The target is a putative restriction endonuclease domain-containing protein from Pseudonocardia.

Target sequence: MSPSPGSPHRKLSFRLCYLFERARPDDLDVFEAVNVRLGPDRILIPDLAVVDAGPGIDPDAVVWEARHVRLVVGINTAIDRANRQSTADQVKPALYAAAGIGHLLRIDLTAAGPDATGYALRDGRWVETARARPGEELVLDAPVPLTTNLAALLAARRLPG

Starting minibinder: EIKEEDIPKNAIPLKGMSSSAFFKSIDYDKYEPEFLEDKKGNLYVILLDKEGKIRQIYKFPAR

In silico complex, binder last:
């Protein structure tokens, strides 16, 4: 493959994992691209998951049961949106809700920059609790308090060559 | 100390280590990470000491 810049999706996922690692309380952990079991025959792989940590929790679990997952993060690229993968994009949040996962963070990578919406599950429905349009600061409260500017996070320093 | 021009040749490729394992391994009392990329899509993490000197460099190769 011809050389190209790093994927914004990969960069954001990696750097968000760092931010969550620094911000998490001791009773929570964070992982990129782990298996989350939502039912007997259903496993999804969110870009990031914040999960339970501590006594009785295996930090090396290959599959995370939904009851231990506190937040899932989905990062959508311009290609995902251009391909109109709307069925997967619409179905995944409903599956997370049906499994009782309490928080969802959706990030859309747009031409203007990252566009983020945070949700909390209330009475089986996603309720918006945070919003950061491109260039705005994202402020999350639960399950991990986190304040970040996603555009600045992506604009990290580059090597000249 | 590692000079910025020498980052690519001094970077240790992280193979078989997840990002979360890597971020848990950093001694934050001693180091502050900074993130870099190159034109080929490789991601780098440099660990700076309290004086801002580059002490360790890790590379996550492009896909």
């Amino acid at each position: 493959m011809s050389p190209s810049p790093g994927s914004p999706h990969r960069k954001l996922s990696f750097r968000l994992c760092y931010l969550f690692e620094r911000a998490r309380p001791d009773d929570l952990d964070v992982f990129e691209a782990v298996n989350v079991r939502l039912g007997p025959d259903r496993i999804l792989i969110p870009d990031l998951a914040v999960v339970d940590a501590g006594p009785g929790i295996d930090p090396d679990a290959v599959v995370w049961e939904a009851r231990h997952v506190r937040l899932v993060v989905g990062i959508n690229t311009a290609i995902d949106r251009a391909n109109r993968q709307s069925t997967a994009d619409q179905v995944k949040p409903a599956l997370y809700a049906a499994a009782g996962i309490g928080h969802l963070l959706r990030i859309d990578l747009t031409a203007a920059g990252p566009d983020a919406t945070g949700y909390a599950l209330r009475d089986g429905r996603w309720v918006e609790t945070a919003r950061a349009r491109p260039g705005e600061e994202l402020v999350l409260d639960a399950p991990v308090p986190l304040t970040t500017n996603l555009a600045a996070l992506l604009a990290a320093r580059r090597l000249p060559g | 100390e590692i000079k910025e021009e020498d980052i690519p040749k001094n970077a240790i490729p992280l193979k078989g280590m997840s990002s979360s394992a890597f971020f848990k391994s950093i001694d934050y009392d001693k180091y502050e990470p900074e993130f870099l990329e190159d034109k080929k899509g490789n991601l780098y993490v440099i660990l700076l000491d309290k004086e801002g000197k580059i002490r360790q460099i890790y590379k996550f190769p492009a896909r």

All complexes described here are modeled, and the binding outcomes drawn from them are predictions rather than measurements.

## Step 1: Ser19Gly + Phe35Tyr

With Ser19Gly + Phe35Tyr, the binder ranks far worse than the starting sequence, which remains the parent. In the parent, binder Ser19 touches target Phe14 and hydrogen-bonds to target Glu32, while binder Phe35 lies against target Phe14, Arg15 and Tyr18. The variant cannot be placed reliably. Glycine may loosen the second helix, or the added hydroxyl may fit poorly at position 35.

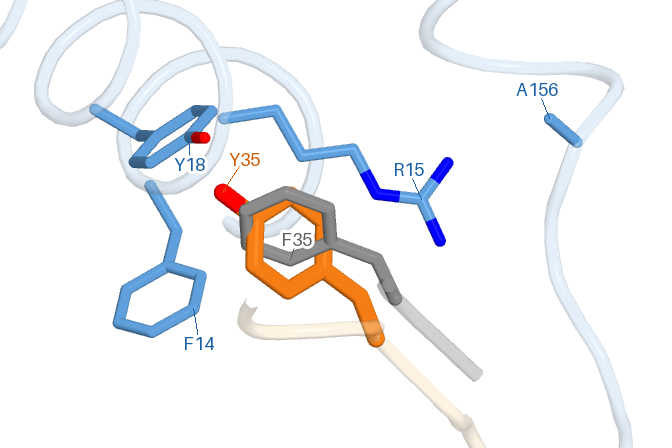
Phe35Tyr beside target Phe14, Arg15 and Tyr18, with the old side chain gray, the new one orange and target residues blue. The close-ups each come from a single predicted structure, whose polar contacts are dashed; the text goes by what most predictions agree on, which may be fewer bonds.

## Step 2: Glu37Ala + Phe60Met

Glu37Ala + Phe60Met scores about level with the parent sequence and is not kept. Alanine gives up the first strand's salt bridges to target Lys11 and Arg158 but preserves backbone hydrogen bonds with target Arg157 and Leu159. Methionine, on the third strand, still meets target Phe14, although the backbone bond to target Arg10 disappears. Neither original side chain appears indispensable.

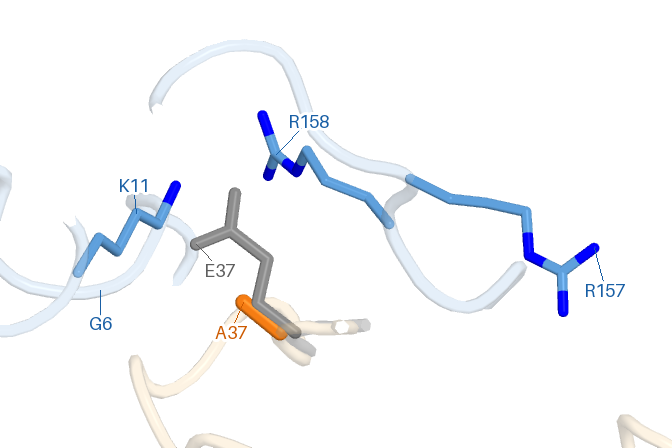
Glu37Ala near target Lys11, Arg157 and Arg158.

## Step 3: Phe35Tyr + Glu37Tyr + Leu43Arg

The calculation strongly disfavors Phe35Tyr + Glu37Tyr + Leu43Arg, and no dependable complex emerges. Binder Leu43, on the second strand, normally rests against target Arg10, Lys11 and Phe14. Placing arginine there while removing the acid at position 37 plausibly repels this basic patch, though Tyr35 could also contribute.

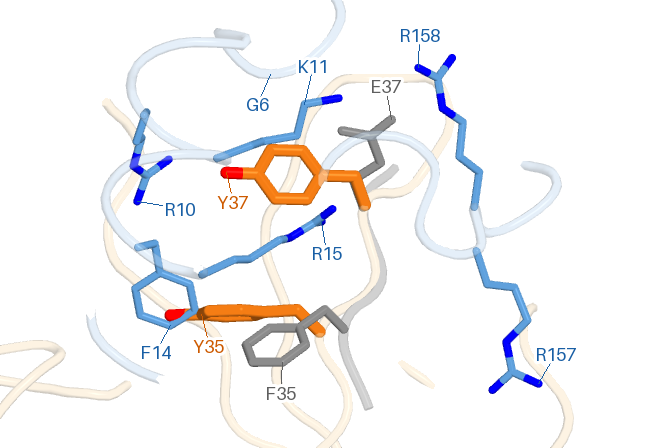
Phe35Tyr and Glu37Tyr, laid onto the parent's pose, near target Lys11, Phe14, Arg15 and Arg158.

## Step 4: Phe35His + Glu37Asp

Phe35His + Glu37Asp ranks better and becomes the parent sequence. Histidine maintains the ring's contacts with target Phe14, Arg15 and Tyr18. Aspartate keeps the backbone bonds and the salt bridges to target Lys11 and Arg158, and adds a bridge to target Arg15, while binder Tyr28 loses touch with target Tyr18. The shorter acid may suit this basic cluster, but its effect cannot be separated from the histidine's.

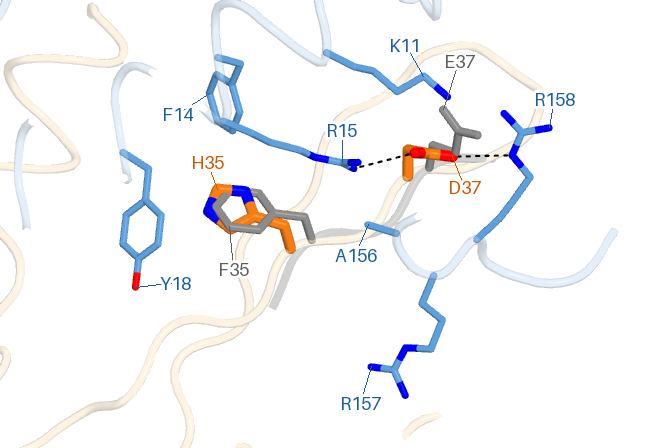
Phe35His and Glu37Asp among target Lys11, Phe14, Arg15, Tyr18 and Arg158.

## Step 5: Lys3Leu + Lys15Pro + Glu32Asp

Lys3Leu + Lys15Pro + Glu32Asp scores far below the new parent, leaving its placement uncertain. Neither loop lysine has a lasting target contact in the parent, whereas binder Glu32 pairs with target Arg22. Aspartate may be too short for that bridge, or the loop swaps may disturb the binder's fold.

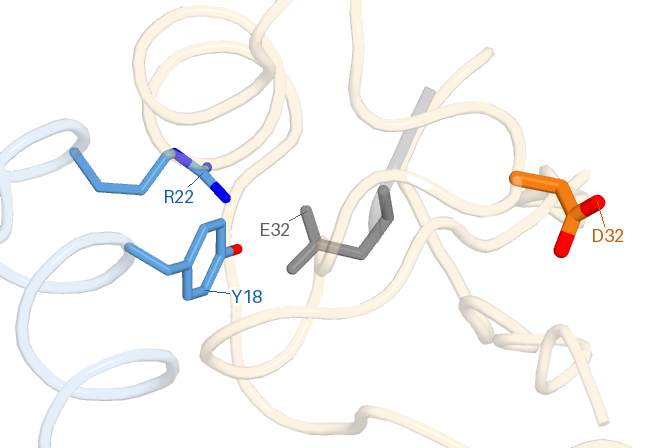
Binder Glu32Asp, superimposed on the parent's pose, near target Tyr18 and Arg22.

## Step 6: Glu4Asp + His35Phe + Leu48His

Glu4Asp + His35Phe + Leu48His is favored by the calculation and carried forward. Binder Asp4, in the first helix, preserves the salt bridge to target Arg157, and the restored Phe35 meets the same residues as histidine did. Binder position 48 has no stable target contact before or after. Elsewhere, binder Tyr28 regains target Tyr18, and binder Ser20 moves its hydrogen bond from the backbone of target Glu32 to that of Val30. These rearrangements do not clearly explain the gain.

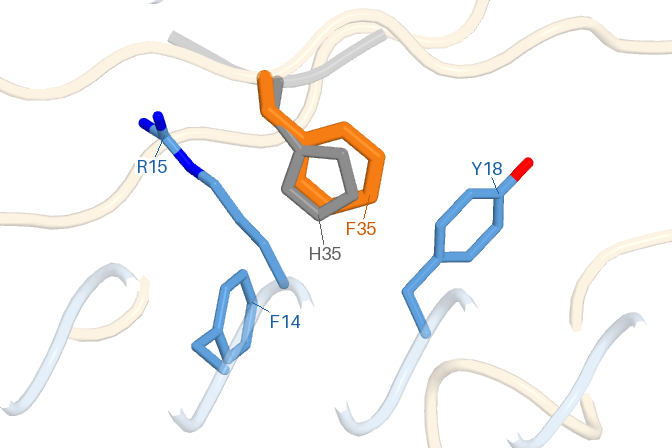
His35Phe against target Phe14, Arg15 and Tyr18.

## Step 7: Phe23Met + Lys39Arg + Leu43Gln

Phe23Met + Lys39Arg + Leu43Gln ranks far worse than the parent sequence. From the second helix, binder Phe23 spans target Phe14, Cys17, Tyr18 and Glu21; methionine fails to reach Cys17. Binder Gln43 loses contact with target Arg10, and Arg39 only grazes the target's C-terminal tail. Exchanging a broad ring for a flexible chain, and leucine for a polar amide, probably erodes the nonpolar cover around target Phe14.

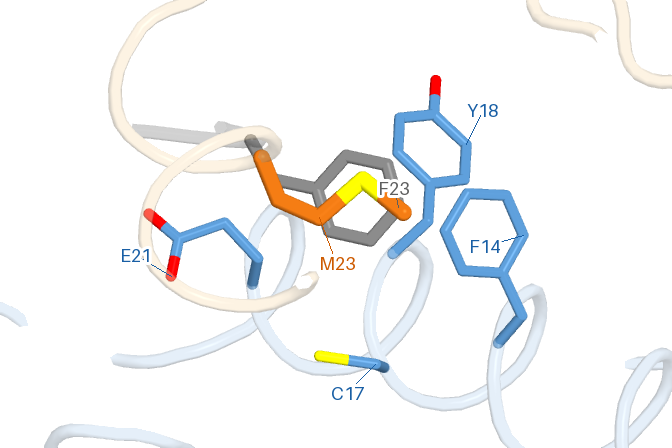
Phe23Met facing target Phe14, Cys17, Tyr18 and Glu21.

## Step 8: Ser19Gln + Ser20Arg + Leu36Ala

Ser19Gln + Ser20Arg + Leu36Ala is heavily disfavored. Binder Gln19 still hydrogen-bonds to target Glu32, and binder Ala36 still touches target Arg157 and Leu159. Binder Arg20 trades serine's bond to the backbone of target Val30 for a salt bridge with target Asp29. Little is visibly lost, so the contacts leave the drop unexplained, although long side chains might crowd this part of the helix.

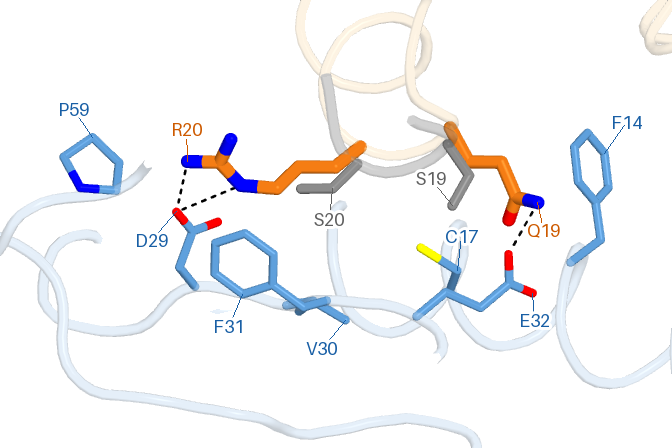
Ser19Gln and Ser20Arg near target Phe14, Asp29, Val30, Phe31 and Glu32.

## Step 9: Asp37Trp + Val45Met + Arg63Ser

The variant Asp37Trp + Val45Met + Arg63Ser scores below the parent. Tryptophan reaches target Ala155 and Ala156 but forfeits the salt bridges to target Lys11, Arg15 and Arg158. On the second strand, binder Met45 contacts target Tyr18 instead of Phe14, and the terminal serine removes a like-charge approach to target Arg10. Since alanine at position 37 is tolerated in step 2, tryptophan's bulk or the shifted packing may matter more than the missing charge.

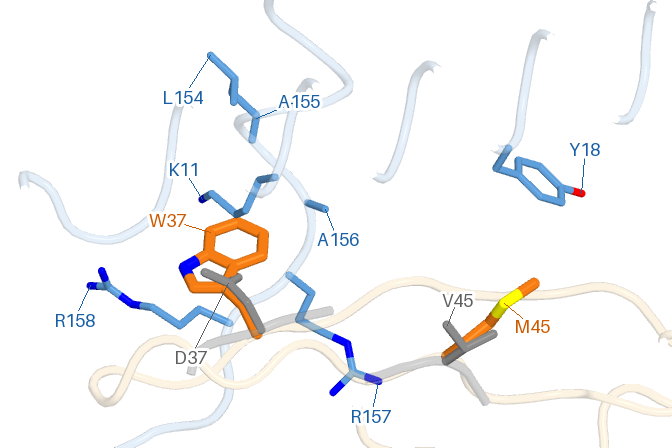
Asp37Trp and Val45Met with target Lys11, Tyr18, Ala155, Ala156 and Arg158.

## Step 10: Glu34Arg + Phe35Leu + Gly41Leu

Glu34Arg + Phe35Leu + Gly41Leu ranks worse. Reversing the charge at binder position 34 removes its salt bridge to target Arg157. Binder Leu35 keeps the ring's packing partners and adds a backbone bond to target Arg15, while binder Leu41 retains the backbone bond to target Arg10. The charge reversal is a plausible cause, though it is not tested alone.

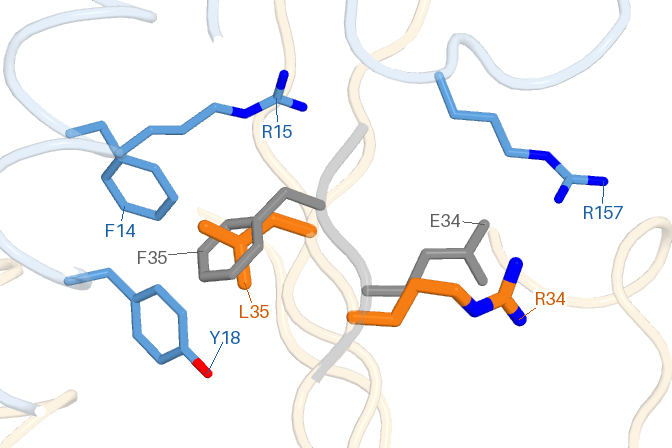
Glu34Arg and Phe35Leu beside target Phe14, Arg15, Tyr18 and Arg157.

## Step 11: Pro8Met + Lys15Pro + Ser19Ala

Pro8Met + Lys15Pro + Ser19Ala scores above the parent sequence and replaces it. Binder Ala19 gives up the hydrogen bond to target Glu32, but now nestles against that residue and target Cys17 as well as Phe14. A small, nonpolar, helix-favoring residue may suit this spot. Binder Met8 loses proline's contact with target Leu159, and position 15 stays off the interface, though either swap could act through the fold. Evidently Lys15Pro, also present in step 5, can be accommodated.

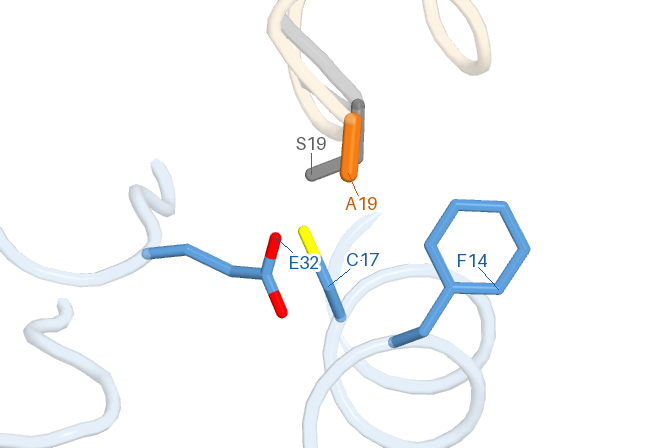
Ser19Ala next to target Phe14, Cys17 and Glu32.

## Step 12: Asp4Ser + Ala19Gln + Phe23Trp

The calculation disfavors Asp4Ser + Ala19Gln + Phe23Trp. Serine loses the salt bridge to target Arg157, and glutamine loses alanine's contact with target Cys17. Tryptophan preserves phenylalanine's packing and donates a hydrogen bond to the backbone of target Phe14. The binder also gains hydrogen bonds to target Glu32, but these apparently do not offset the lost charge pair or the added bulk.

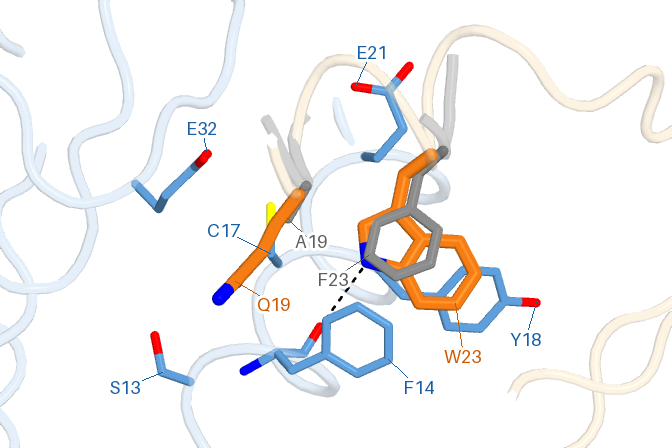
Ala19Gln and Phe23Trp near target Phe14, Cys17, Tyr18, Glu21 and Glu32.

## Step 13: Leu36Asp + Gly41Trp + His48Tyr

Leu36Asp + Gly41Trp + His48Tyr ranks far worse and yields no trustworthy arrangement. In the current parent, binder Leu36 only brushes the target, Gly41 bonds through its backbone to target Arg10, and binder His48 now touches and hydrogen-bonds to target Arg158. Larger rings could disrupt the latter sites, and aspartate is a poor strand former, but the cause is unresolved.

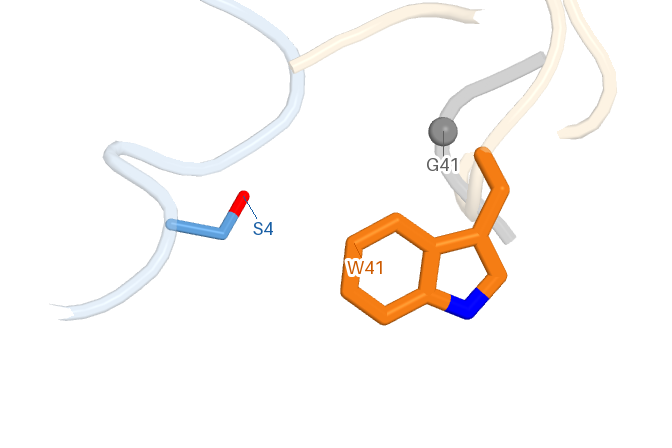
Gly41Trp, overlaid on the parent's pose, near target Ser4.

## Step 14: Tyr28His + Leu36Gln

With Tyr28His + Leu36Gln, the design scores far below the parent. The loop histidine still lies against target Tyr18 and Arg22, and the glutamine meets target Leu159. However, salt bridges from binder Glu32 to target Arg158 and from binder Glu34 to target Arg157 disappear as the first helix gains contacts with the tail. A repositioned tail or the smaller ring may account for the decline.

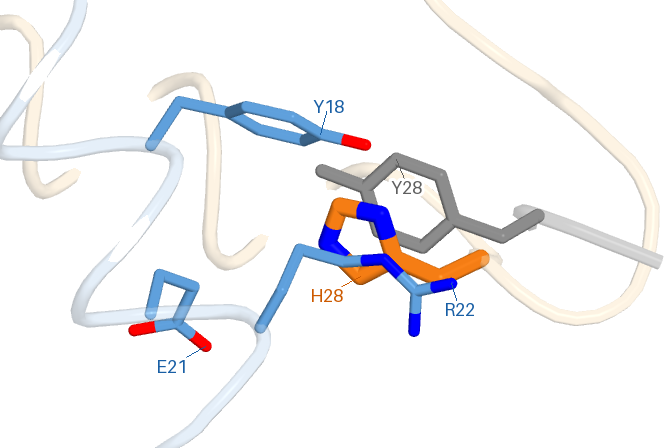
Tyr28His alongside target Tyr18, Glu21 and Arg22.

## Step 15: Glu34Asp + Gly41Asp

Glu34Asp + Gly41Asp is strongly disfavored, and the binder shifts on the target. Whereas binder Glu34 packs against and pairs with both target Arg157 and Arg158, aspartate retains only the bridge to Arg158. Binder Asp41 loses the backbone bond to target Arg10 and merely skims target Ser4. Extra negative charge seems insufficient when reach or backbone geometry changes.

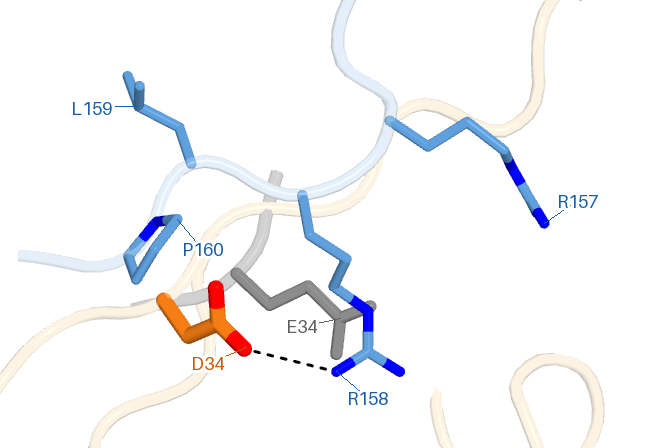
Glu34Asp near target Arg157, Arg158 and Leu159.

## Step 16: Ser20Phe + Phe23Trp

Ser20Phe + Phe23Trp ranks worse, so the parent sequence stands. Binder Phe20 still touches target Phe31 but has no hydroxyl to offer the backbone of target Val30. Binder Trp23 again bonds to the backbone of target Phe14, while binder Phe35 loses contact with that residue and binder Lys24 stops packing against target Glu21. The larger rings may displace their neighbors.

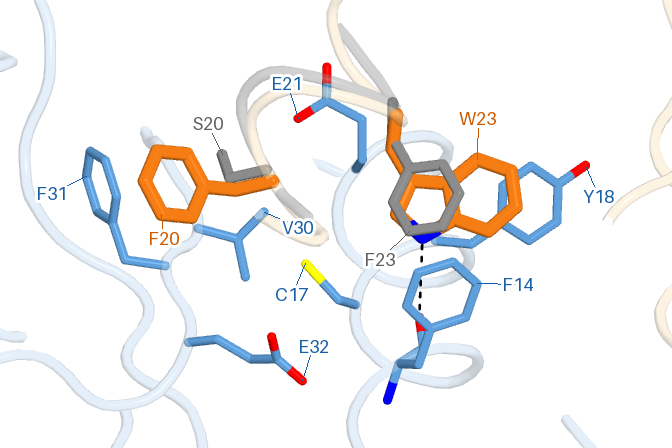
Ser20Phe and Phe23Trp with target Phe14, Glu21, Val30 and Phe31.

## The resulting design and the target's preferences

The best design arises in step 11 and ranks far better than the starting sequence, from which it differs by Glu4Asp + Pro8Met + Lys15Pro + Ser19Ala + Glu37Asp + Leu48His.

Final sequence: EIKDEDIMKNAIPLPGMSASAFFKSIDYDKYEPEFLDDKKGNLYVILHDKEGKIRQIYKFPAR

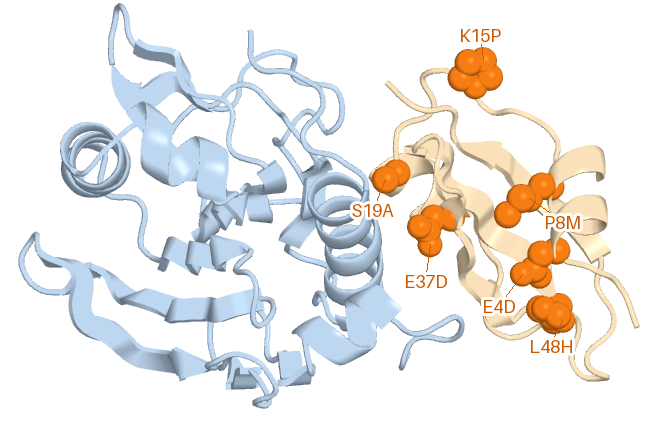
The final complex, with the target pale blue, the binder pale orange and side chains that differ from the start as orange spheres.

The predictions favor a largely nonpolar cover over the target helix bearing Phe14, Cys17 and Tyr18. The binder supplies it through aromatic Phe23, Tyr28, Phe35 and Phe60 and aliphatic Ala19, Leu43 and Val45; histidine at 35 and methionine at 60 also appear tolerated. Small residues are preferred at binder positions 19 and 20, where alanine reaches target Cys17 and serine bonds to the backbone of target Val30.

Around this core, the favored designs match the target's charges. Binder Asp37 pairs with target Lys11 and Arg15, binder Asp4, Glu32 and Glu34 with target Arg157 or Arg158, and binder Lys24 with target Glu21 and Asp29. Backbone hydrogen bonds join the first strand to the target's tail, and binder Gly41, Phe60 and Pro61 to target Arg10.

Because every step combines swaps, individual preferences remain inferences. Within that limit, the predictions argue against bulky residues at binder positions 19, 20, 37 and 41, methionine or tryptophan at 23, tyrosine at 35, polar residues at 36 and 43, and shortening or reversing the acid at 34.